# Side-chain changes at the interface between a minibinder and MSS4

The target was the guanine nucleotide exchange factor MSS4 from Chironomini: MEVKDFSNEITEDQKNRNKIRCQYCNCLILNSASAHYTDIVFSLPLVHQKRSKSIDDLDTEEFNQYWMIEDMYTFENIGFSNTVGDYKYLICADCEMGPFGYHDLKDKKCYLALKRVKYEN

The starting minibinder had 69 residues: QPFYDRNIVKFRRSGGYVYVTFVRRDERGRRQIYRGRMPADRRIIEAALEALDNADSFDAFVALMEENQ

A model of the two together, with the target as the first chain:
């Protein structure tokens, strides 16, 4: 089992210490101190699906560490899919890779998986 | 990924503006792309997300966004 330690990326007041960027093209998604760490469990579609599937029946991977963003205006660059169930998936605005998170239509917040983005100090 | 290519909306903030890109793939697989520049306003982002789900066509999306200029 491999466990990643994100303590260097989370401030004492539970915000992102560093800028958050796309793992594939390095575009800026969020500035420092703009997202709130949250300990929630949610499964995201795999970035590379093993076979062609409908948007409603995708293979997924579970994550338990997310950046929560309350206001979509906070993003420097962000892309959204069509609605799937109660959610829209979040993708990179430049290269369209992802998903790296989801938008919950019920609470109107966005969540980025800590493991699906990268960081810059 | 084909399902992300069908209908997506993308936002970039710069210089007090929000740059909105809407991408729709038609039934023949051709990409239709709208690019607009709007004042940096929270309501613009919300309107674009509603239009992404509710507009029946590419032209309907463009019309809804132009009403918010």
């Amino acid at each position: 089992m491999e466990v990643k330690d994100f303590s260097n990326e989370i401030t004492e007041d539970q915000k992102n210490r560093n800028k958050i960027r796309c793992q594939y093209c390095n575009c800026l998604i969020l500035n420092s101190a703009s997202a709130h760490y949250t300990d929630i469990v949610f499964s995201l579609p795999l970035v590379h699906q093993k076979r062609s599937k409908s948007i409603d029946d995708l293979d997924t991977e579970e994550f338990n560490q997310y950046w929560m963003i309350e206001d979509m205006y906070t993003f420097e660059n962000i892309g959204f899919s069509n609605t799937v169930g109660d959610y829209k998936y979040l993708i990179c605005a430049d290269c369209e890779m992802g998903p790296f998170g989801y938008h919950d239509l019920k609470d109107k917040k966005c969540y980025l998986a800590l493991k699906r983005v990268k960081y810059e100090n | 990924q084909p399902f992300y290519d069908r209908n997506i909306v993308k936002f970039r903030r710069s210089g007090g503006y929000v740059y909105v890109t809407f991408v729709r793939r038609d039934e023949r697989g051709r990409r239709q792309i709208y690019r607009g520049r709007m004042p940096a306003d929270r309501r613009i982002i919300e309107a674009a997300l509603e239009a992404l789900d509710n507009a029946d066509s590419f032209d309907a999306f463009v019309a809804l966004m132009e009403e918010n200029q």

The site centred on a target strand running from Asn77 to Ser81, with which the binder's first strand paired through backbone hydrogen bonds. To one side, the binder's first helix lay against target Met72, Tyr73, Phe80 and Lys88. To the other, binder residues 8 and 10 faced target Ile91, Ala93 and Glu96, while the binder's N-terminal loop reached target Ile55.

All structures and effects on binding were computed, not measured. Each design was made from, and compared with, the best sequence so far, called the parent sequence.

## The paired strand and its neighbour

The first design carried K10A. Binder Lys10 had touched target Gly79, hydrogen-bonded to the backbone of Ala93 and formed a salt bridge with Glu96. The complex was predicted to form about as readily as before, and the change was not kept. Ala10 touched only Ala93, which suggested that the lysine's polar contacts brought little net benefit.

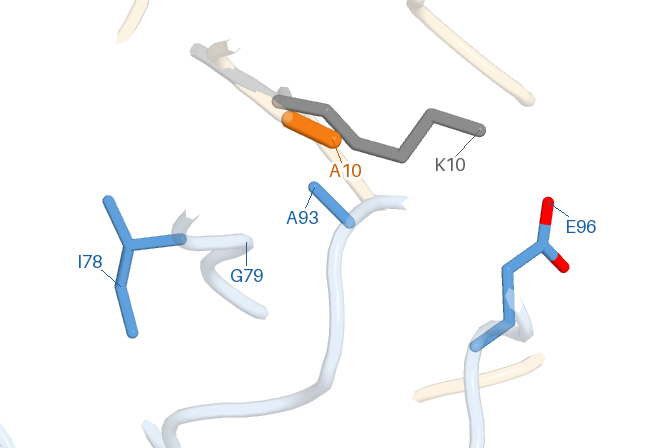
K10A beside target Gly79, Ala93 and Glu96, with the old side chain gray, the new one orange and target residues blue. The close-ups each come from a single predicted structure, whose polar contacts are dashed; the text counts only contacts that most of the models share.

F11N replaced a phenylalanine that lay against target Ile78 and Phe80 and paired with the Ile78 backbone. The predicted effect on binding was a large reduction. Asn11 only grazed target Glu76, the binder shifted, and its residues 7 and 9 lost their backbone hydrogen bonds to the target. The ring had probably anchored the paired strand.

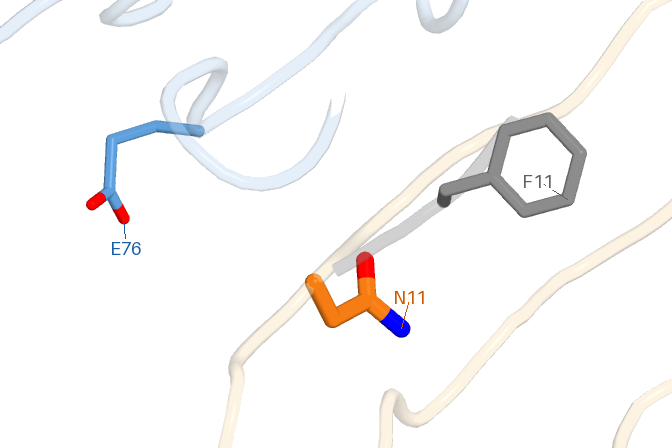
F11N near target Glu76, with the old binder laid onto the new pose.

F11H put histidine in place of the same ring over Ile78 and Phe80. Modelled binding was weaker than for the parent sequence. His11 kept the backbone bond and touched target Tyr73, Phe75 and Ile78, but not Phe80. A smaller, more polar ring appeared to be only a partial substitute.

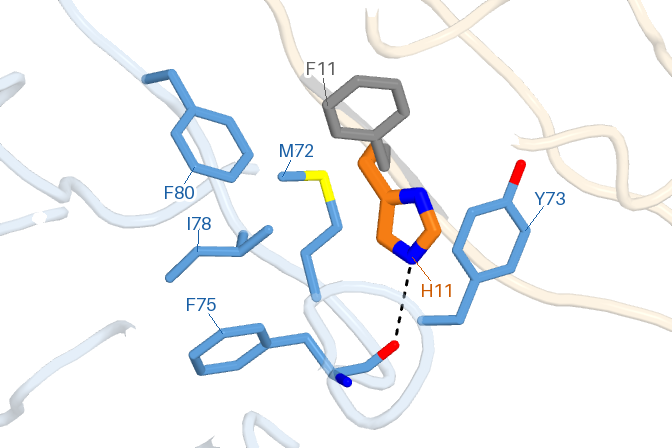
F11H among target Tyr73, Phe75, Ile78 and Phe80.

V18F enlarged a residue on the binder's second strand that had made no lasting contact with the target. It raised predicted affinity, and this design became the parent sequence. Phe18 reached target Tyr73, and binder Val9 gained side-chain contact with Phe80. The larger residue probably extended the hydrophobic interface to a surface beyond the reach of valine.

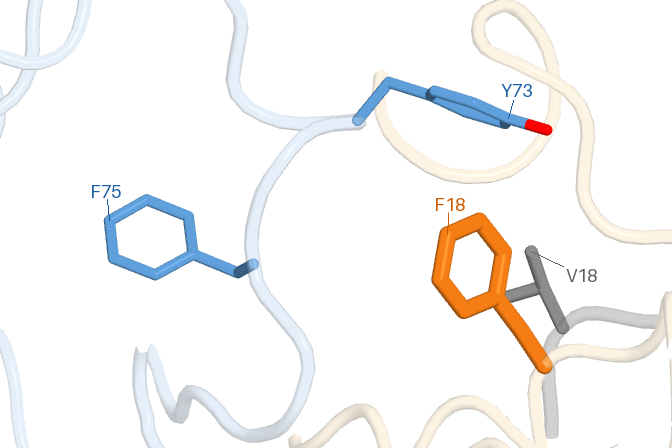
V18F beside target Tyr73 and Phe75.

R13P removed an arginine that hydrogen-bonded to the backbones of target Tyr73, Phe75 and Glu76 and formed a salt bridge with Glu76. The binder was expected to be about equally potent, and Arg13 stayed. Pro13 rested against all three residues without those bonds. New contacts elsewhere, including a hydrogen bond from binder Gly16 to Tyr73, may have compensated.

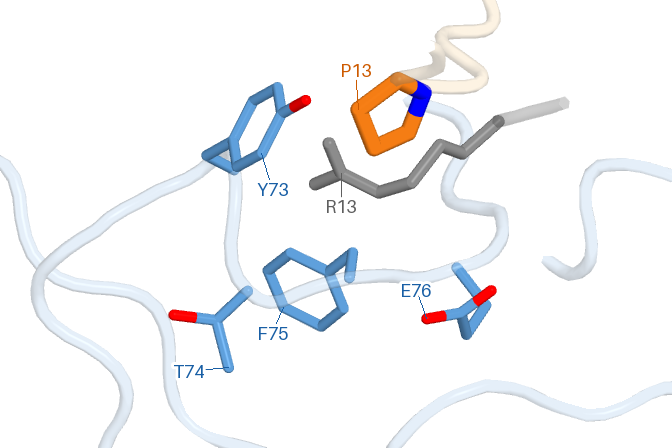
R13P beside target Tyr73, Phe75 and Glu76.

## The N-terminal loop and the centre of the site

F3L altered a loop residue that touched target Lys53, Ser54, Ile55, Leu58, Asn82 and Val84. The complex was predicted to form about as readily, and Phe3 was retained. Leu3 settled against target Tyr89 and Pro99 instead, suggesting that the loop had more than one comparable resting place.

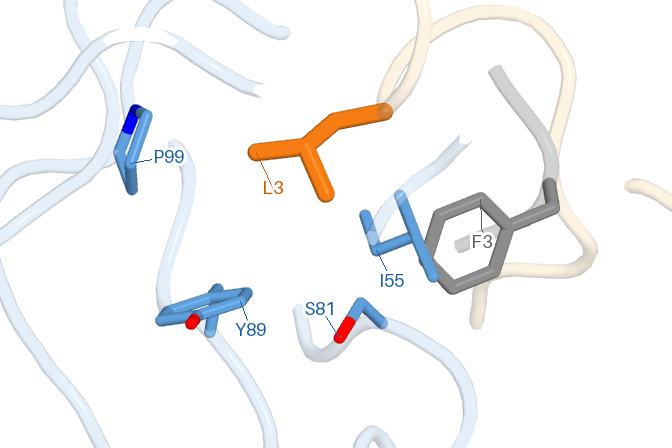
F3L near target Ile55, Tyr89 and Pro99, with the old binder laid onto the new pose.

V9E introduced a negative charge where valine had both paired with the backbone of target Phe80 and packed against that residue. The computed effect was a large reduction in binding. The binder adopted a different pose, in which Glu9 had no stable partner on the target. A carboxylate was probably ill suited to this nonpolar spot, and glutamate also favours strands less than valine does.

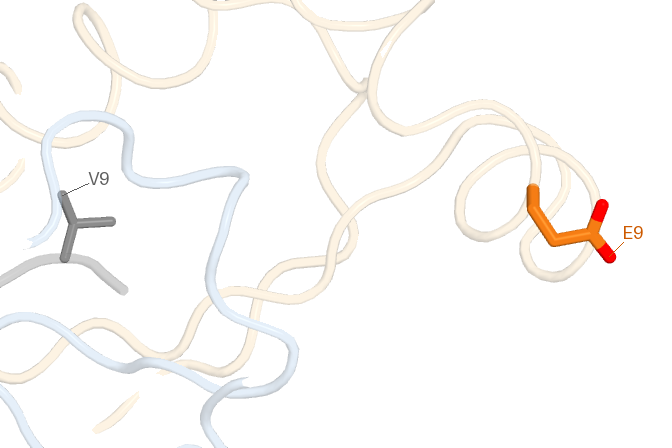
V9E with the old binder laid onto the new pose and no target residue close enough to be drawn.

P2R exchanged a proline that lay against target Gln49. Predicted binding was roughly equivalent to that of the parent sequence, which was kept. Arg2 only brushed target Val47 and Glu96, so its charge seemed to find no firm partner.

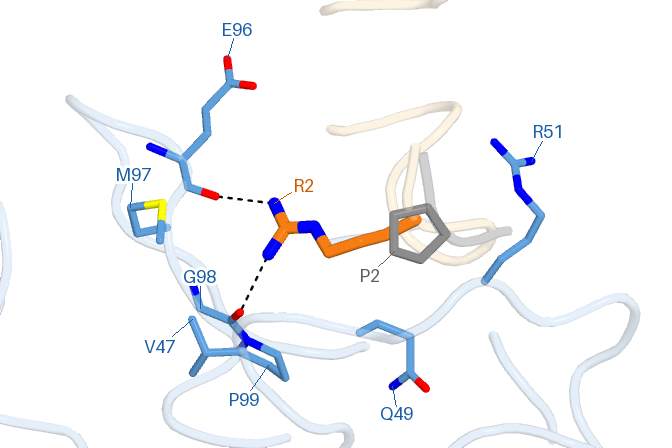
P2R near target Val47, Gln49 and Glu96.

The next design combined V9K, A40K and L52D. Binder Val9 had contacted target Phe80, Ala40 had grazed Tyr73, and Leu52 in the helix had covered Phe80 and Asn82. Together the changes lowered predicted affinity. Lys9 kept the backbone bond but sat near the like charge of target Lys88, Lys40 remained peripheral, and Asp52 made no lasting contact. Repulsion and lost packing were both plausible causes, but could not be separated.

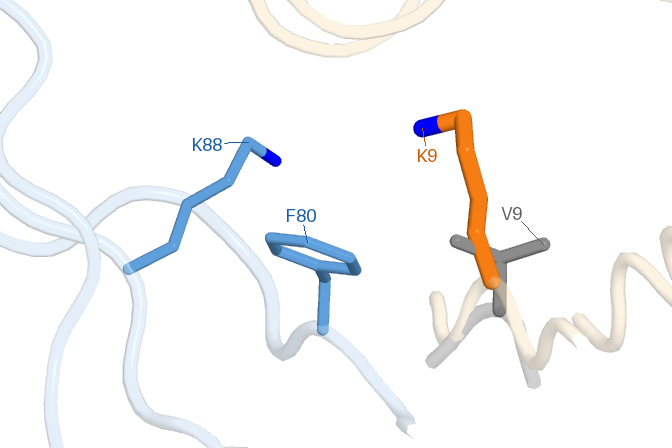
V9K beside target Phe80 and Lys88.

F11P, F18M and D53E were also made together. Binder Phe11 had lain on target Ile78 and Phe80, Phe18 had touched Tyr73, and Asp53 had bonded to Thr83 and Lys88. The binder was expected to be far less potent. Met18 and Glu53 kept their predecessors' partners, but Pro11 lost the bond to Ile78, the pose shifted, and pairing at binder residues 7 and 9 disappeared. Proline, which lacks a backbone amide hydrogen, was the likeliest cause, though it was not tested alone.

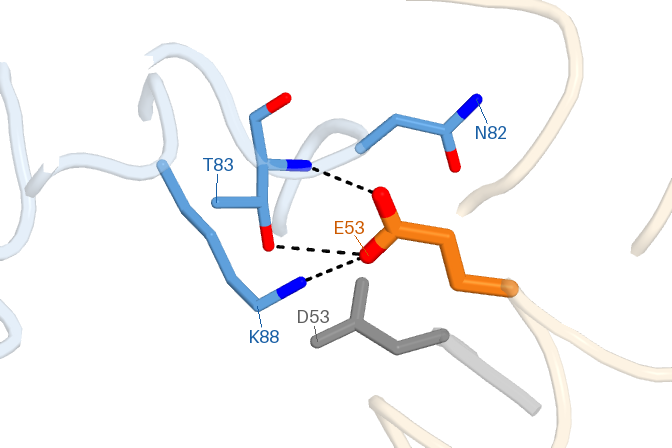
D53E beside target Asn82, Thr83 and Lys88.

V9Q placed an uncharged polar side chain where valine had met target Phe80. The complex was predicted to form less readily. Gln9 preserved the backbone pairing and hydrogen-bonded to target Lys88, but no longer packed against Phe80, and binder Leu49 lost its contact with Lys88. The new bond apparently did not make up for removing valine.

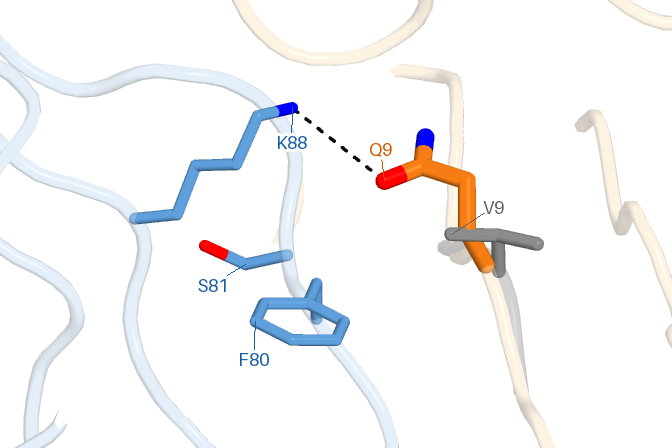
V9Q beside target Phe80, Ser81 and Lys88.

## The helix and the loop before it

D41N neutralised a loop residue that scarcely reached target Tyr73. Its computed effect on binding was about neutral, and it was not carried forward. Asn41 was just as marginal to the interface, so charge here seemed to matter little.

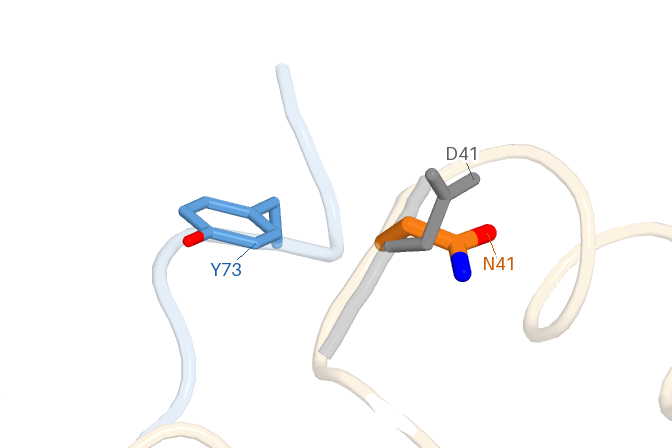
D41N near target Tyr73.

L52K replaced the helix leucine resting on target Phe80 and Asn82. Modelled binding was weaker than for the parent sequence. Lys52 hydrogen-bonded to target Asn82 and the Ser81 backbone but gave up Phe80. Nonpolar cover of that ring appeared more valuable than the added bonds, in keeping with the earlier design containing L52D.

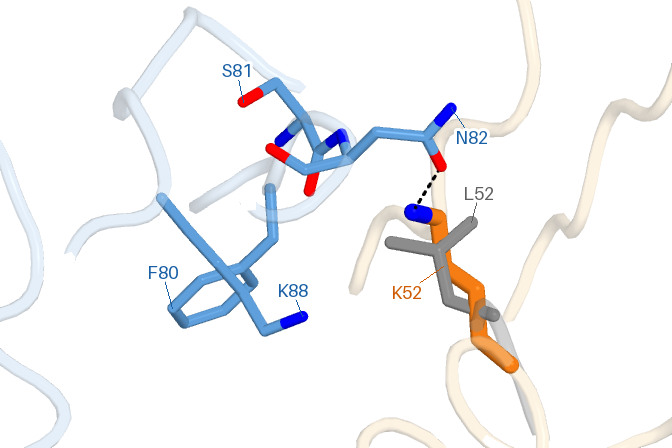
L52K among target Phe80, Ser81, Asn82 and Lys88.

I45M changed a helix residue that lay against target Met72. It raised predicted affinity and joined V18F in the parent sequence. Met45 still touched Met72, while binder Arg42 and Leu49 gained hydrogen bonds to target Lys108 and Lys88, respectively, and a few packing contacts elsewhere lapsed. The flexible, unbranched side chain may have seated the helix better, although the contacts did not clearly explain the gain.

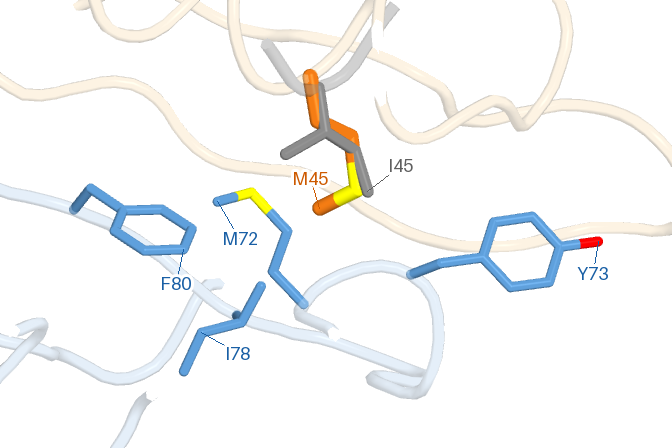
I45M among target Met72, Tyr73, Ile78 and Phe80.

## The strand beside target Phe80, Ile91 and Glu96

One design combined I8Y, K10L and R24Y. Binder Ile8 had touched target Phe80, Ile91 and Glu96, Lys10 had touched Gly79 and bonded to Ala93 and Glu96, and Arg24 on the second strand had no regular target partner. The binder was expected to be more potent, and all three changes entered the parent sequence. Tyr8 lay against Ile91 and hydrogen-bonded to Glu96, Leu10 covered Ile91, Ala93 and Glu96, and Tyr24 stayed out of steady contact. The salt bridges from binder Lys10 and Arg31 to Glu96 were lost. This patch may prefer packing and a neutral hydrogen-bond donor to charge pairing, but no single change could be credited.

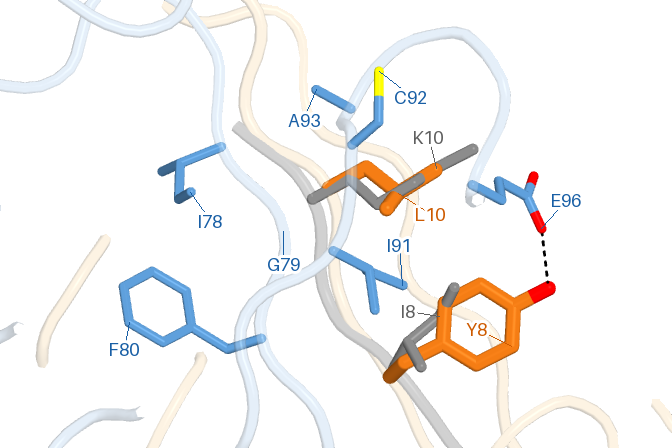
K10L and I8Y beside target Phe80, Ile91, Ala93 and Glu96.

P2K, L10Y and R13L followed as a set. Binder Pro2 had by then been touching target Leu58 and Pro99, Leu10 had covered the Ile91 patch, and Arg13 had bonded to Tyr73, Phe75, Glu76 and Asn77. The complex was predicted to form far less readily. Lys2 moved to target Glu96, and Tyr10 hydrogen-bonded to that residue while binder Tyr8 ceased to. Leu13 kept only its packing and backbone bond with Glu76. Competition between the tyrosines may have contributed, as may the lost arginine bonds, though R13P had been tolerated earlier.

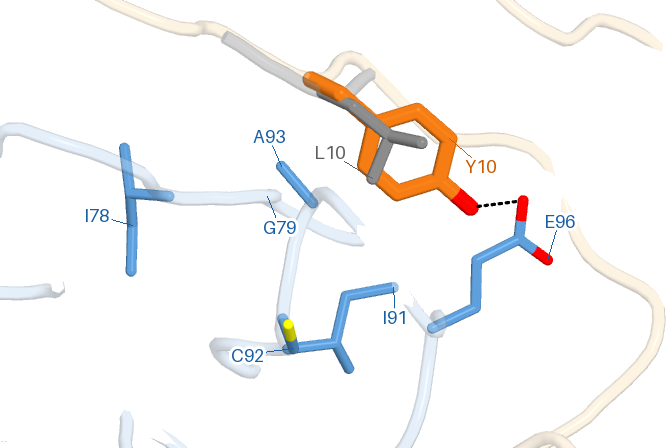
L10Y beside target Gly79, Ile91, Ala93 and Glu96.

V9F enlarged the valine, whose only steady target contact in this parent sequence was its backbone bond to Phe80. The predicted effect was a reduction in binding. Phe9 kept that bond but added no packing, and binder Phe11 lost contact with Phe80. Together with the other changes at position 9, this suggested a need for a compact, strand-favouring residue, with hydrophobicity alone being insufficient.

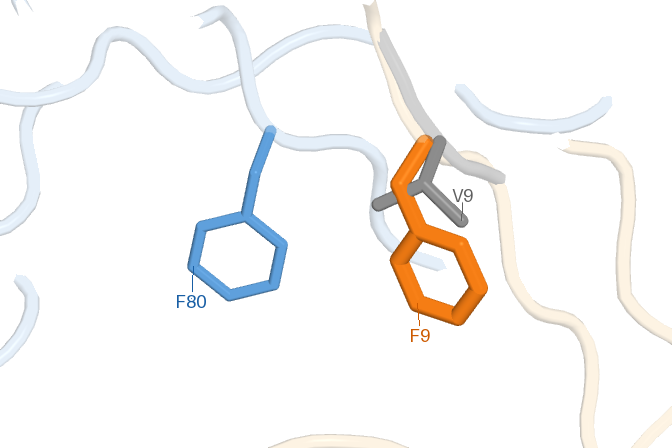
V9F beside target Phe80.

L10H replaced the leucine covering target Ile91, Ala93 and Glu96. Computed binding was weaker than for the parent sequence. His10 hydrogen-bonded to Glu96 and the Ala93 backbone but did not reach Ile91, much like the original lysine. Nonpolar contact with Ile91 was probably worth more than those bonds.

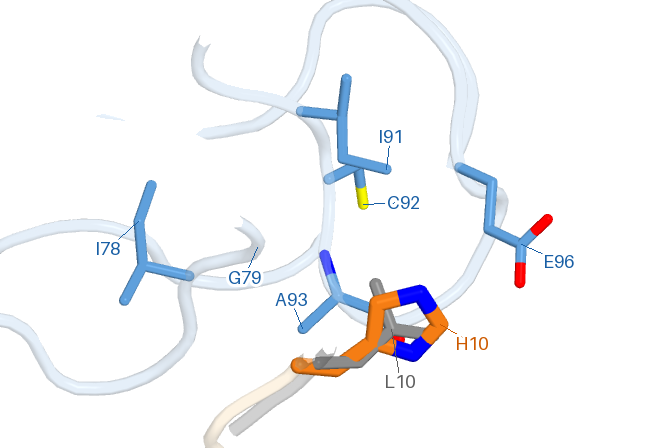
L10H beside target Ile91, Ala93 and Glu96.

## The interface as a whole

The best design carried I8Y, K10L, V18F, R24Y and I45M, and its sequence was: QPFYDRNYVLFRRSGGYFYVTFVYRDERGRRQIYRGRMPADRRIMEAALEALDNADSFDAFVALMEENQ

It was predicted to bind far better than the starting minibinder, and its interface was modelled with confidence.

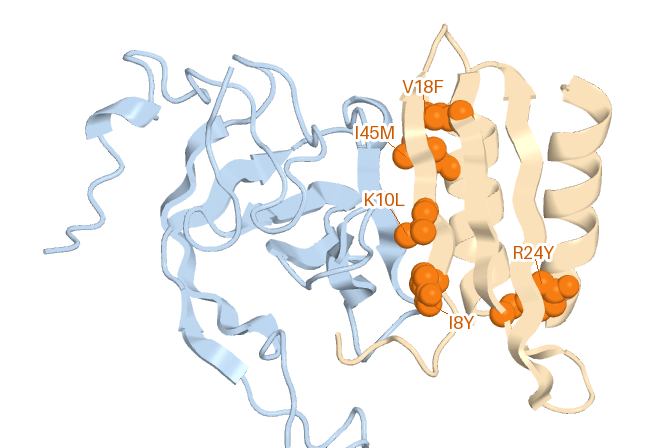
The whole final complex, with the target pale blue, the binder pale orange and side chains that differ from the start as orange spheres.

The predictions favoured a binder whose residues 7, 9, 11 and 13 paired with the backbones of target Asn82, Phe80, Ile78 and Glu76. That pairing was best supported by a compact valine at binder position 9 and a phenylalanine at 11. On the strand's other face, the preferred combination was Tyr8 bonding to target Glu96 and Leu10 covering Ile91 and Ala93.

Around the strand, the models favoured an aromatic residue at binder position 18 against target Tyr73, methionine at 45 against Met72, and leucine at 52 over Phe80. Binder Leu49 added hydrophobic contact, and Arg42 and Asp53 formed salt bridges with target Asp71 and Lys88, although none of these three was varied alone. Binder positions 2, 3, 13 and 41 tolerated the single changes tried.

The changes to avoid, by these predictions, were charged, polar or bulky residues at position 9, polar residues and probably proline at 11, and the exchange of leucine packing at 10 or 52 for extra hydrogen bonds.